Side-chain preferences of a nanobody against an MmcQ/YjbR family protein

The starting design is a nanobody (VHH) that lies across a largely helical face of its target, a putative DNA-binding protein of the MmcQ/YjbR family from Alphaproteobacteria. All structures and binding outcomes here are computed predictions, and none comes from an experiment.

Target sequence: MRYAEIERFCLSLPATSSVVQWGGVHVFKVGGKMFALLSPMEERPQTLAFKVSDDSFHILTQQDGIAPAPYLAKSHWIQLDKLDLMGAKELKAYLTRAHGLIAAGLSKKKRAELGLAL

Starting nanobody, numbered sequentially rather than by an antibody scheme: EVQLVESGGGVVQPGRSLRLSCAASGFSISDDVVHWVRQAPGKGLEWIGNIFDDGSTKYNPSLKSLVTISRDDSTNTLYLQMNSLRAEDTAIYYCAKLDFDDRGYYSGSPPWYWGKGTLVTVSS

Here is the predicted structure of the unmutated complex.
């Protein structure tokens, strides 16, 4: 997926907002908590980090170009060293999962207020 | 229902080759990304490689020269060819896929479907 496609997809997820931090990093949040980090648009190579499940962390970090995310490895975040390491269907599935994993950590009241009652 | 069933494991001598099979049902392997993963006794999961829907493959760099992944779309079966087997290749071998169509990501469904595994023991 291209940079703008990833940005649009993340923002299409329920109750998602974004903020720019750390010199241009796009931070995507659900309920005020991060689920994905997109590198500055001008950075080369562009990178993407996101929350994963325990199994996905162990499987994906053994692949070329995929590593534990800096400062977030113990929380089971991974970083793609470039954006084309996955096909669009696969990446959308992981980003949707990242959103869901973070959303599950919100209180039941907060999830209901945001329309995340699933 | 998605199911993955591995077969072809057993006891083999060092230096021999072995081909494992993964029979898939409930989805088409030509429409998905399917992985081979192994776990040696007392060790963590080791990713071997995968095959993409277009038939291209990706391998763990440490195993790249020793393994080949292929599939037969007509029988919906994934294969793992292993060559020059050593005692360190003793493990339970699994095929696995991520659930890309999991609309229940809040329901506690696992993100991965796993087979039950097939044991390969490399022993003289």
């Amino acid at each position: 997926m291209r940079y703008a496609e990833i940005e649009r997809f993340c923002l299409s997820l329920p109750a998602t907002s974004s903020v720019v931090q750390w010199g241009g990093v796009h931070v995507f949040k659900v309920g005020g908590k991060m689920f994905a980090l997109l590198s500055p648009m001008e950075e080369r190579p562009q990178t993407l980090a996101f929350k994963v499940s325990d199994d996905s962390f162990h499987i994906l970090t053994q692949q070329d170009g995929i590593a534990p995310a800096p400062y977030l490895a113990k929380s089971h975040w991974i970083q793609l060293d470039k954006l084309d390491l996955m096909g669009a269907k696969e990446l959308k599935a992981y980003l949707t999962r990242a959103h869901g994993l973070i959303a599950a950590g919100l209180s039941k009241k907060k999830r209901a207020e945001l329309g995340l009652a699933l | 229902e998605v199911q993955l069933v591995e077969s072809g494991g057993g006891v083999v001598q060092p230096g021999r080759s072995l081909r494992l099979s993964c029979a898939a049902s409930g989805f088409s392997i030509s429409d998905d990304v399917v992985h081979w993963v192994r776990q040696a006794p007392g060790k963590g999961l080791e990713w071997i490689g995968n095959i993409f829907d277009d038939g291209s493959t990706k391998y763990n760099p440490s195993l790249k020269s020793l393994v080949t992944i292929s599939r037969d779309d007509s029988t919906n079966t994934l294969y793992l060819q292993m060559n020059s087997l050593r005692a360190e290749d003793t493990a339970i071998y699994y095929c696995a896929k991520l659930d890309f169509d999991d609309r229940g990501y809040y329901s506690g469904s696992p993100p991965w479907y796993w087979g039950k595994g097939t044991l390969v023991t490399v022993s003289s």

The binder's framework, notably Leu45, Trp47 and Trp114, meets the target around Ile59, Gln62 and Gln63. Beside it, Trp112 of the third complementarity-determining region (CDR3) rests against target Asp55 and Ile59 and hydrogen-bonds to Ser56. Other CDR3 residues follow the target helix from Lys89 to Ala103. Each variant is built on and compared with the template, the best design up to that point.

The pair p.Tyr105Phe and p.Trp112Phe ranks lower than the starting design. In the template, binder Tyr105 lies against target Thr96 and Gly100, while the variant cannot be placed with confidence. Both mutations keep an aromatic ring but remove a hydrogen-bond donor. Losing the bond to target Ser56 may matter, although neither mutation is isolated.

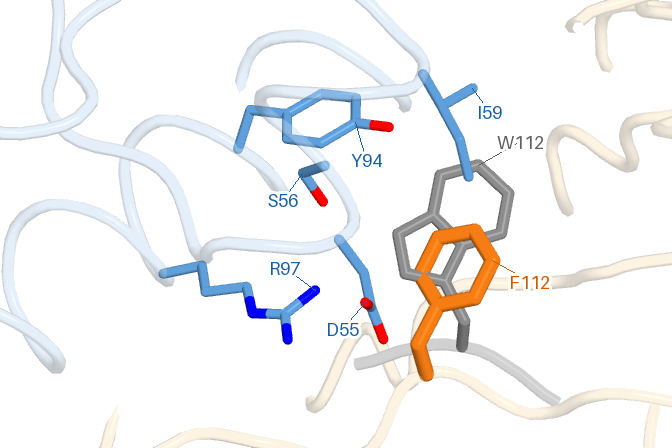
The p.Trp112Phe site, with the old side chain in gray, the new one in orange, and target residues including Asp55, Ser56 and Ile59 in blue. These views use one predicted model apiece and draw its polar contacts as dashes; the text follows the consensus of the predictions, so the two can differ.

The CDR3 mutation p.Asp99Asn has a positive predicted effect and enters the template. Asp99 has no stable target contact, whereas Asn99 makes a backbone hydrogen bond with target Arg97. The side chains are similar in size, so removing the charge may help the loop settle against the helix.

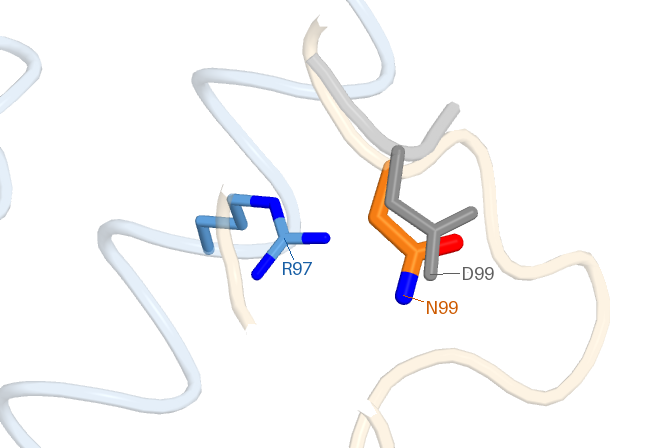
The p.Asp99Asn site beside target Arg97.

With p.Tyr106Phe and p.Pro111Arg, the nanobody is far less likely to bind, by the model. Template Tyr106 contacts target Ala117, and Pro111 has a backbone hydrogen bond with target Arg97. No reliable pose emerges for the variant. Replacing rigid proline with a positive residue near another arginine is a plausible cause, but the lost hydroxyl may contribute.

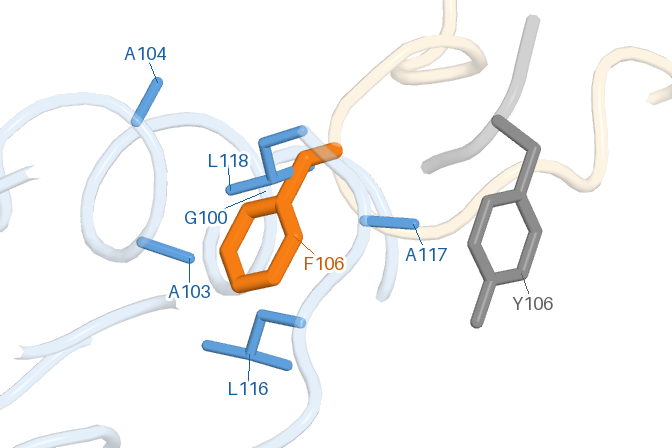
The p.Tyr106Phe site, overlaid on the template pose, near target Ala103, Ala117 and Leu118.

The p.Gly104Ala variant scores about level with the template and is not kept. Binder Gly104 only grazes target Thr96, and alanine makes no lasting contact, so the added methyl group appears to be tolerated without finding a partner.

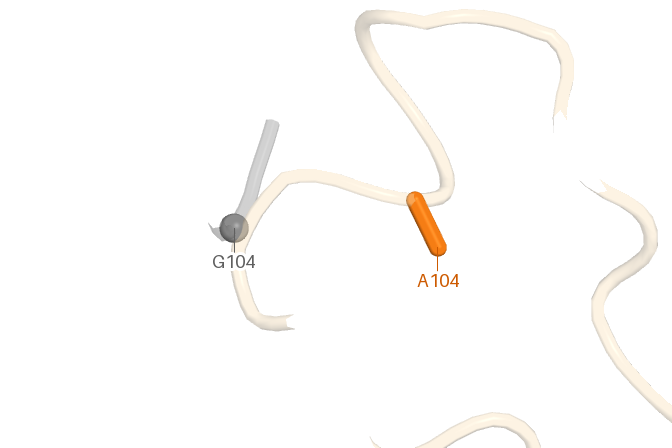
The p.Gly104Ala site, with the template overlaid on the new pose and no target residue close enough to draw.

Combining p.Asp31Glu and p.Leu98Asn leaves predicted affinity essentially unchanged, and the template stands. In CDR1, position 31 exchanges a backbone hydrogen bond with target Lys89 for a marginal contact. Asn98 retains leucine's packing against target Tyr94 and adds a hydrogen bond to it. Binder Phe100 gains target Tyr94 but loses Lys89, and binder Val37 loses target Ile59, so gains and losses may cancel.

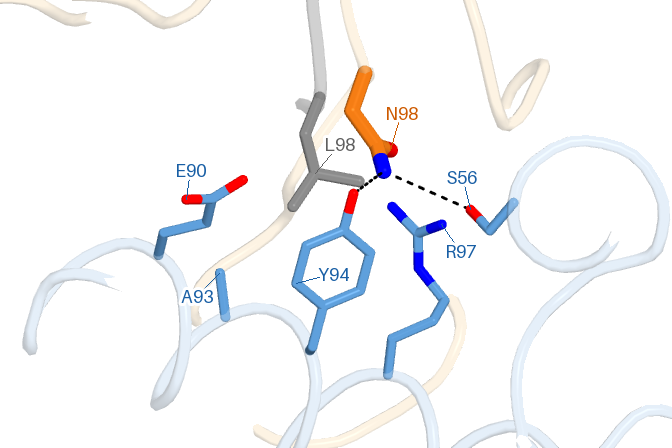
The p.Leu98Asn site among target Glu90, Tyr94 and Arg97.

The variant carrying p.Asp32Tyr and p.Trp112His ranks far lower. It has no dependable pose to inspect. Binder Asp32 makes no stable contact in the template, whereas Trp112 covers target Asp55, Ser56 and Ile59. The smaller, more polar histidine may fill that site poorly, though a bulky Tyr32 could also interfere.

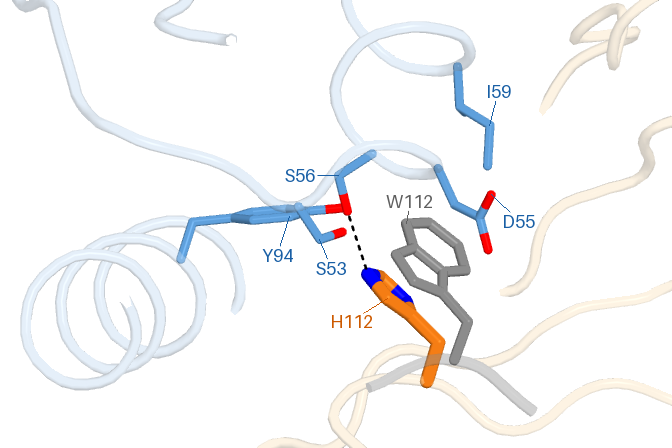
The p.Trp112His site with target Asp55, Ser56 and Ile59.

For p.Pro110Trp, the predicted effect is strongly negative. Binder Pro110 merely brushes target Arg97, yet its replacement leaves the complex without a well-defined arrangement. Proline may hold CDR3 in shape, or there may be no room for an indole ring.

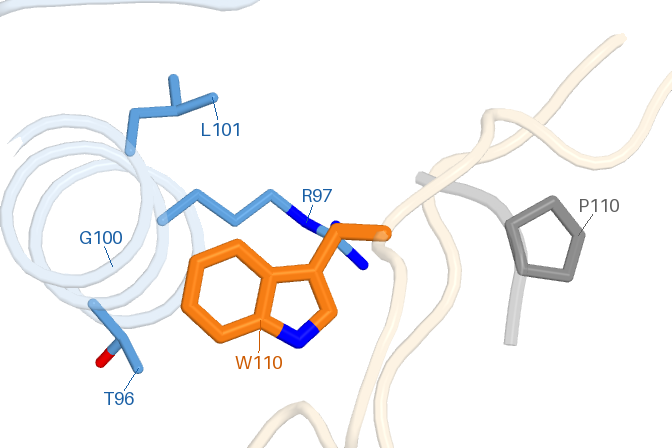
The p.Pro110Trp site, overlaid on the template pose, near target Thr96, Arg97, Gly100 and Leu101.

On its own, p.Trp112Ile scores far below the template. The variant yields no trustworthy pose. Isoleucine is hydrophobic but lacks both the broad ring that covers target Asp55 and Ile59 and the NH that can bond to Ser56, which suggests that hydrophobicity alone is insufficient here.

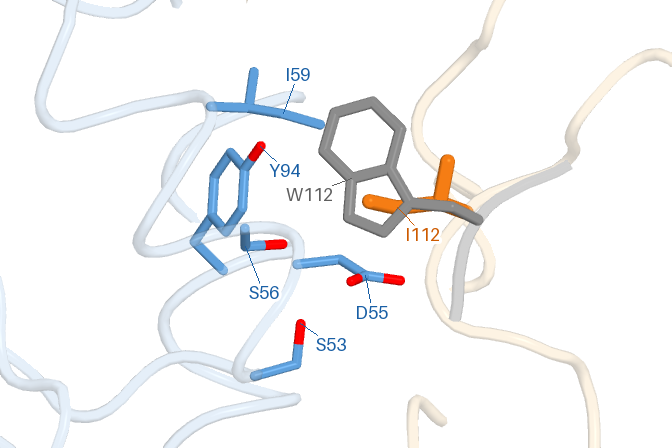
The p.Trp112Ile site facing target Asp55, Ser56 and Ile59.

The predicted effect of p.Tyr106Trp is roughly neutral, so tyrosine stays. The larger ring trades contact with target Ala117 for Ala103 and Leu118. Binder Tyr105 and Pro111 gain packing against target Leu101 and Arg97 respectively, while binder Trp114 loses a hydrogen bond to target Asp55. This nonpolar patch seems to accept either ring.

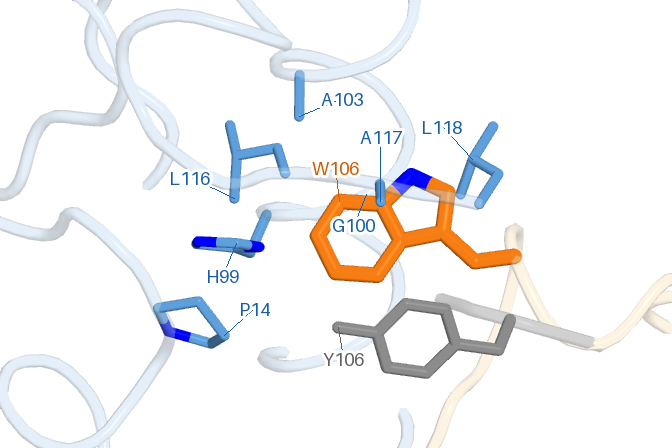
The p.Tyr106Trp site beside target Ala103, Ala117 and Leu118.

Predicted affinity is much lower with p.Tyr105Thr and p.Trp112Leu. The mutations remove the rings that lie on target Gly100 and on Asp55, Ser56 and Ile59, and the binder's placement becomes uncertain. This fits a need for binder Trp112, without separating out the effect of Thr105.

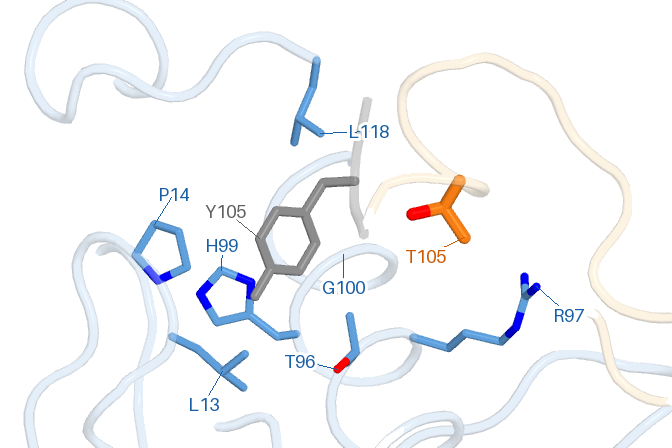
The p.Tyr105Thr site, overlaid on the template pose, near target Thr96, His99 and Gly100.

Together, p.Val33Thr and p.Arg103Ala rank higher, and both are carried forward. Binder position 33 only skims target Glu90 before and after, and binder position 103 has no stable contact in either form. The gains lie elsewhere: binder Asp32 forms a salt bridge with target Lys89, and binder Tyr106 and Pro111 pack against target Gly100 and Arg97 respectively. The loops may be better seated, but neither mutation can be credited alone.

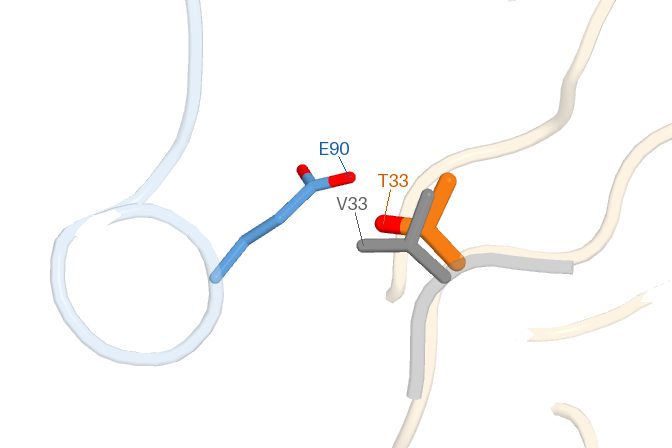
The p.Val33Thr site next to target Glu90.

The reversion p.Asn99Asp scores far below this template. Asn99 has its backbone hydrogen bond with target Arg97, while the aspartate variant cannot be reliably positioned. Asparagine is thus preferred in both backgrounds, even though a nearby arginine might seem to invite an acid. The cost of stripping water from a carboxylate is one possible reason.

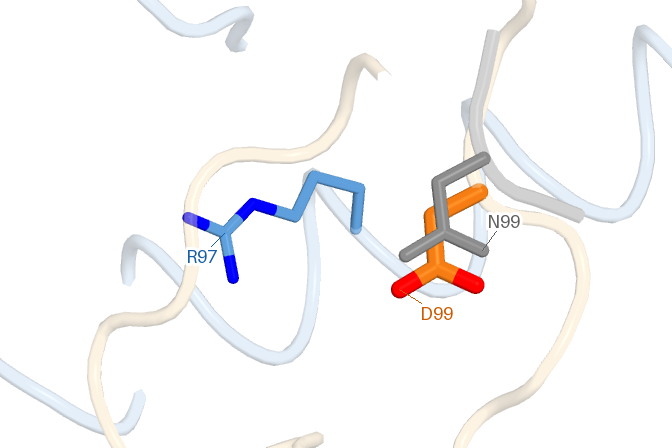
The p.Asn99Asp site beside target Arg97.

Introducing p.Asp32Leu with p.Leu98Gly has a large negative predicted effect. Leucine cannot form the salt bridge to target Lys89, and glycine has no side chain to set against target Tyr94 and Arg97. Either loss could explain why no convincing pose remains.

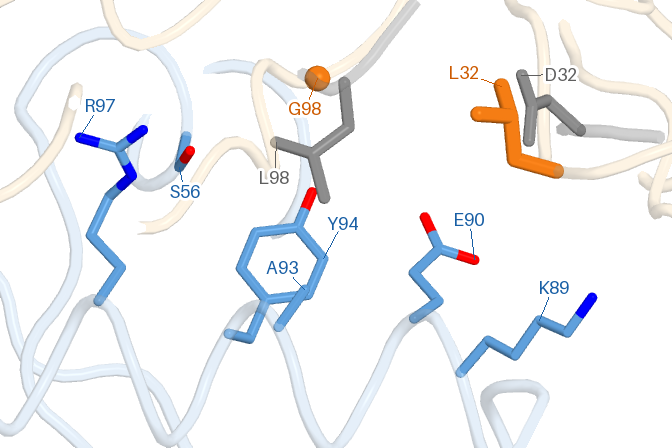
The p.Leu98Gly and p.Asp32Leu sites with target Lys89, Tyr94 and Arg97.

By the model, p.Phe100Trp makes binding much less likely. Binder Phe100 sits against target Lys89, Glu90 and Ala93, whereas the variant has no settled placement. The larger ring may not fit so close to the helix.

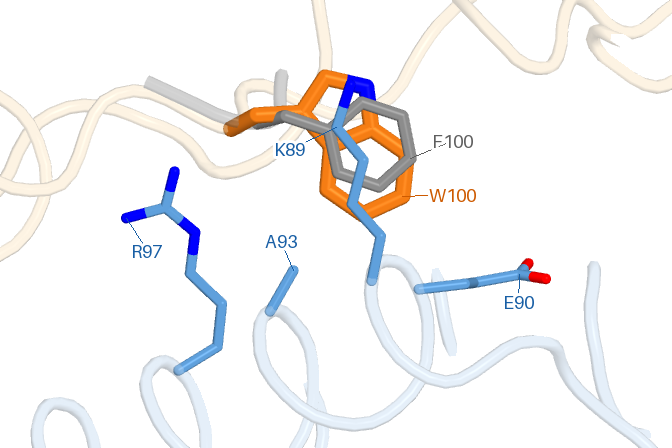
The p.Phe100Trp site near target Lys89, Glu90 and Ala93.

At the same position, p.Phe100Thr gives higher predicted affinity and joins the template. Threonine keeps contact with target Lys89 and Ala93 but not Glu90. Binder Asn99 also loses its backbone bond with target Arg97, and binder Tyr106 its contact with target Gly100, so the contacts do not explain the gain. A small polar residue may suit this partly charged surface better than a ring.

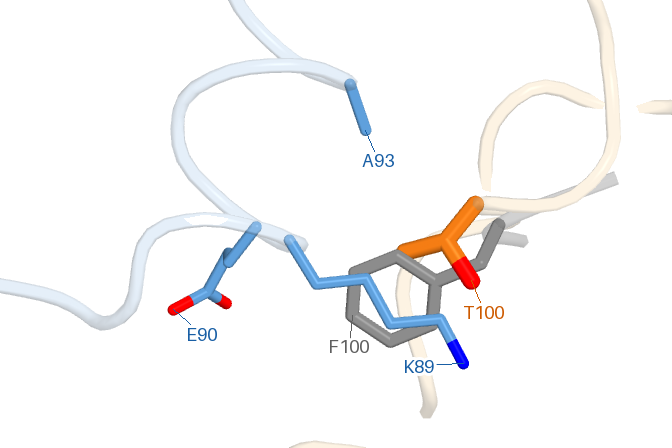
The p.Phe100Thr site near target Lys89, Glu90 and Ala93.

Taken alone, p.Tyr105Phe ranks about the same as the template and is not adopted. The ring stays on target Gly100 and also reaches Ala104, while binder Leu98 and Thr100 gain contact with target Glu90. The hydroxyl appears dispensable, which points to p.Trp112Phe as the likelier cause of the first variant's decline, although the background differs.

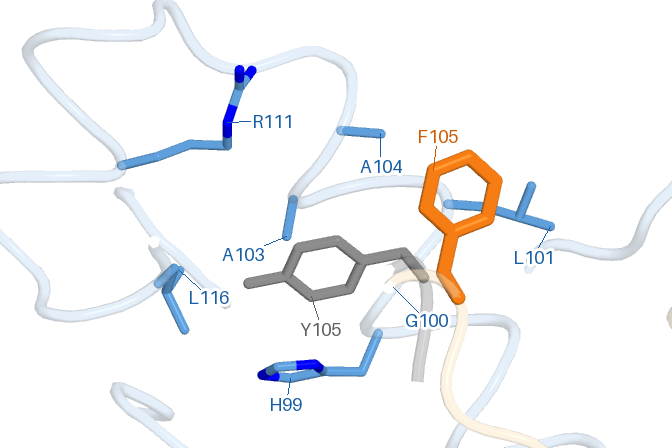
The p.Tyr105Phe site with target Gly100, Leu101 and Ala104.

The p.Asn99Tyr variant scores below the template. Asn99 lightly touches target Ala93 and Arg97, whereas tyrosine brushes only Ala93. Binder Leu98 gains target Ala93, but binder Tyr106 loses target Ala117, suggesting that the added bulk shifts the loop without packing usefully itself.

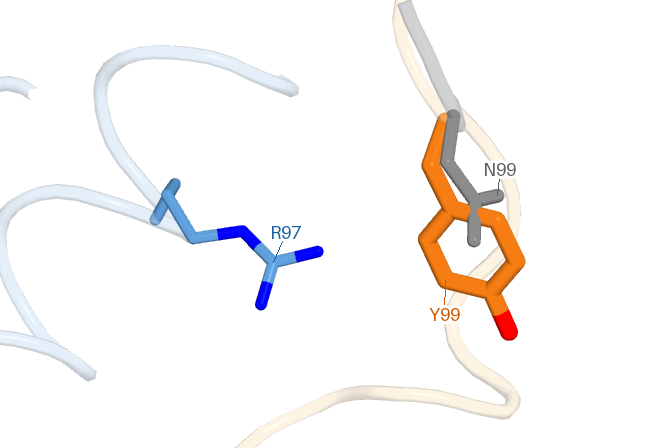
The p.Asn99Tyr site beside target Arg97.

The best design overall carries p.Val33Thr, p.Asp99Asn, p.Phe100Thr and p.Arg103Ala. It ranks far higher than the start, and its interface is predicted with moderate confidence.

Final sequence: EVQLVESGGGVVQPGRSLRLSCAASGFSISDDTVHWVRQAPGKGLEWIGNIFDDGSTKYNPSLKSLVTISRDDSTNTLYLQMNSLRAEDTAIYYCAKLNTDDAGYYSGSPPWYWGKGTLVTVSS

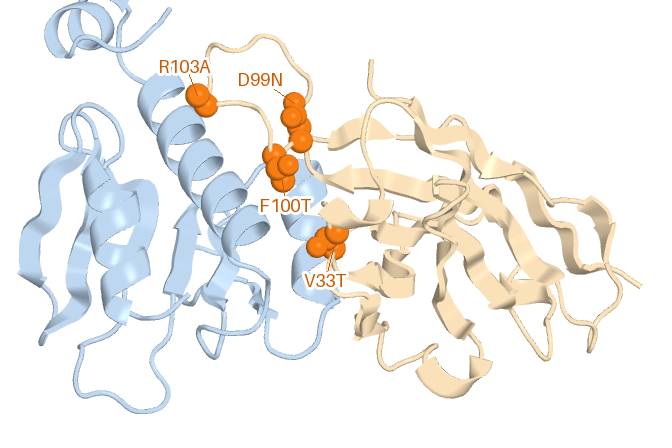
The final complex, with the target in pale blue, the binder in pale orange, and side chains that differ from the start as orange spheres.

The predictions favor a binder that engages two neighboring patches. At the first, binder Trp112 supplies a broad ring for target Ile59 and a hydrogen bond to Ser56, and every variant replacing it ranks lower. Framework Val37, Leu45, Trp47, Asn60, Pro61 and Trp114 complete the contact between target Asp55 and Asp64, though their alternatives are untested.

At the second patch, the favored binder offers acidic Asp32 to target Lys89, a packing residue such as Leu98 to target Tyr94, and compact Thr100 to target Lys89 and Ala93. Aromatic residues at binder positions 105 and 106 cover target Gly100, Ala117 and Leu118, with some freedom in ring type. Residues with little direct contact also matter: the predictions prefer small, neutral Asn99, Pro110, and Thr33 together with Ala103. They disfavor aspartate or tyrosine at binder position 99, tryptophan at 100 or 110, and the pairs Leu32 with Gly98 and Phe106 with Arg111.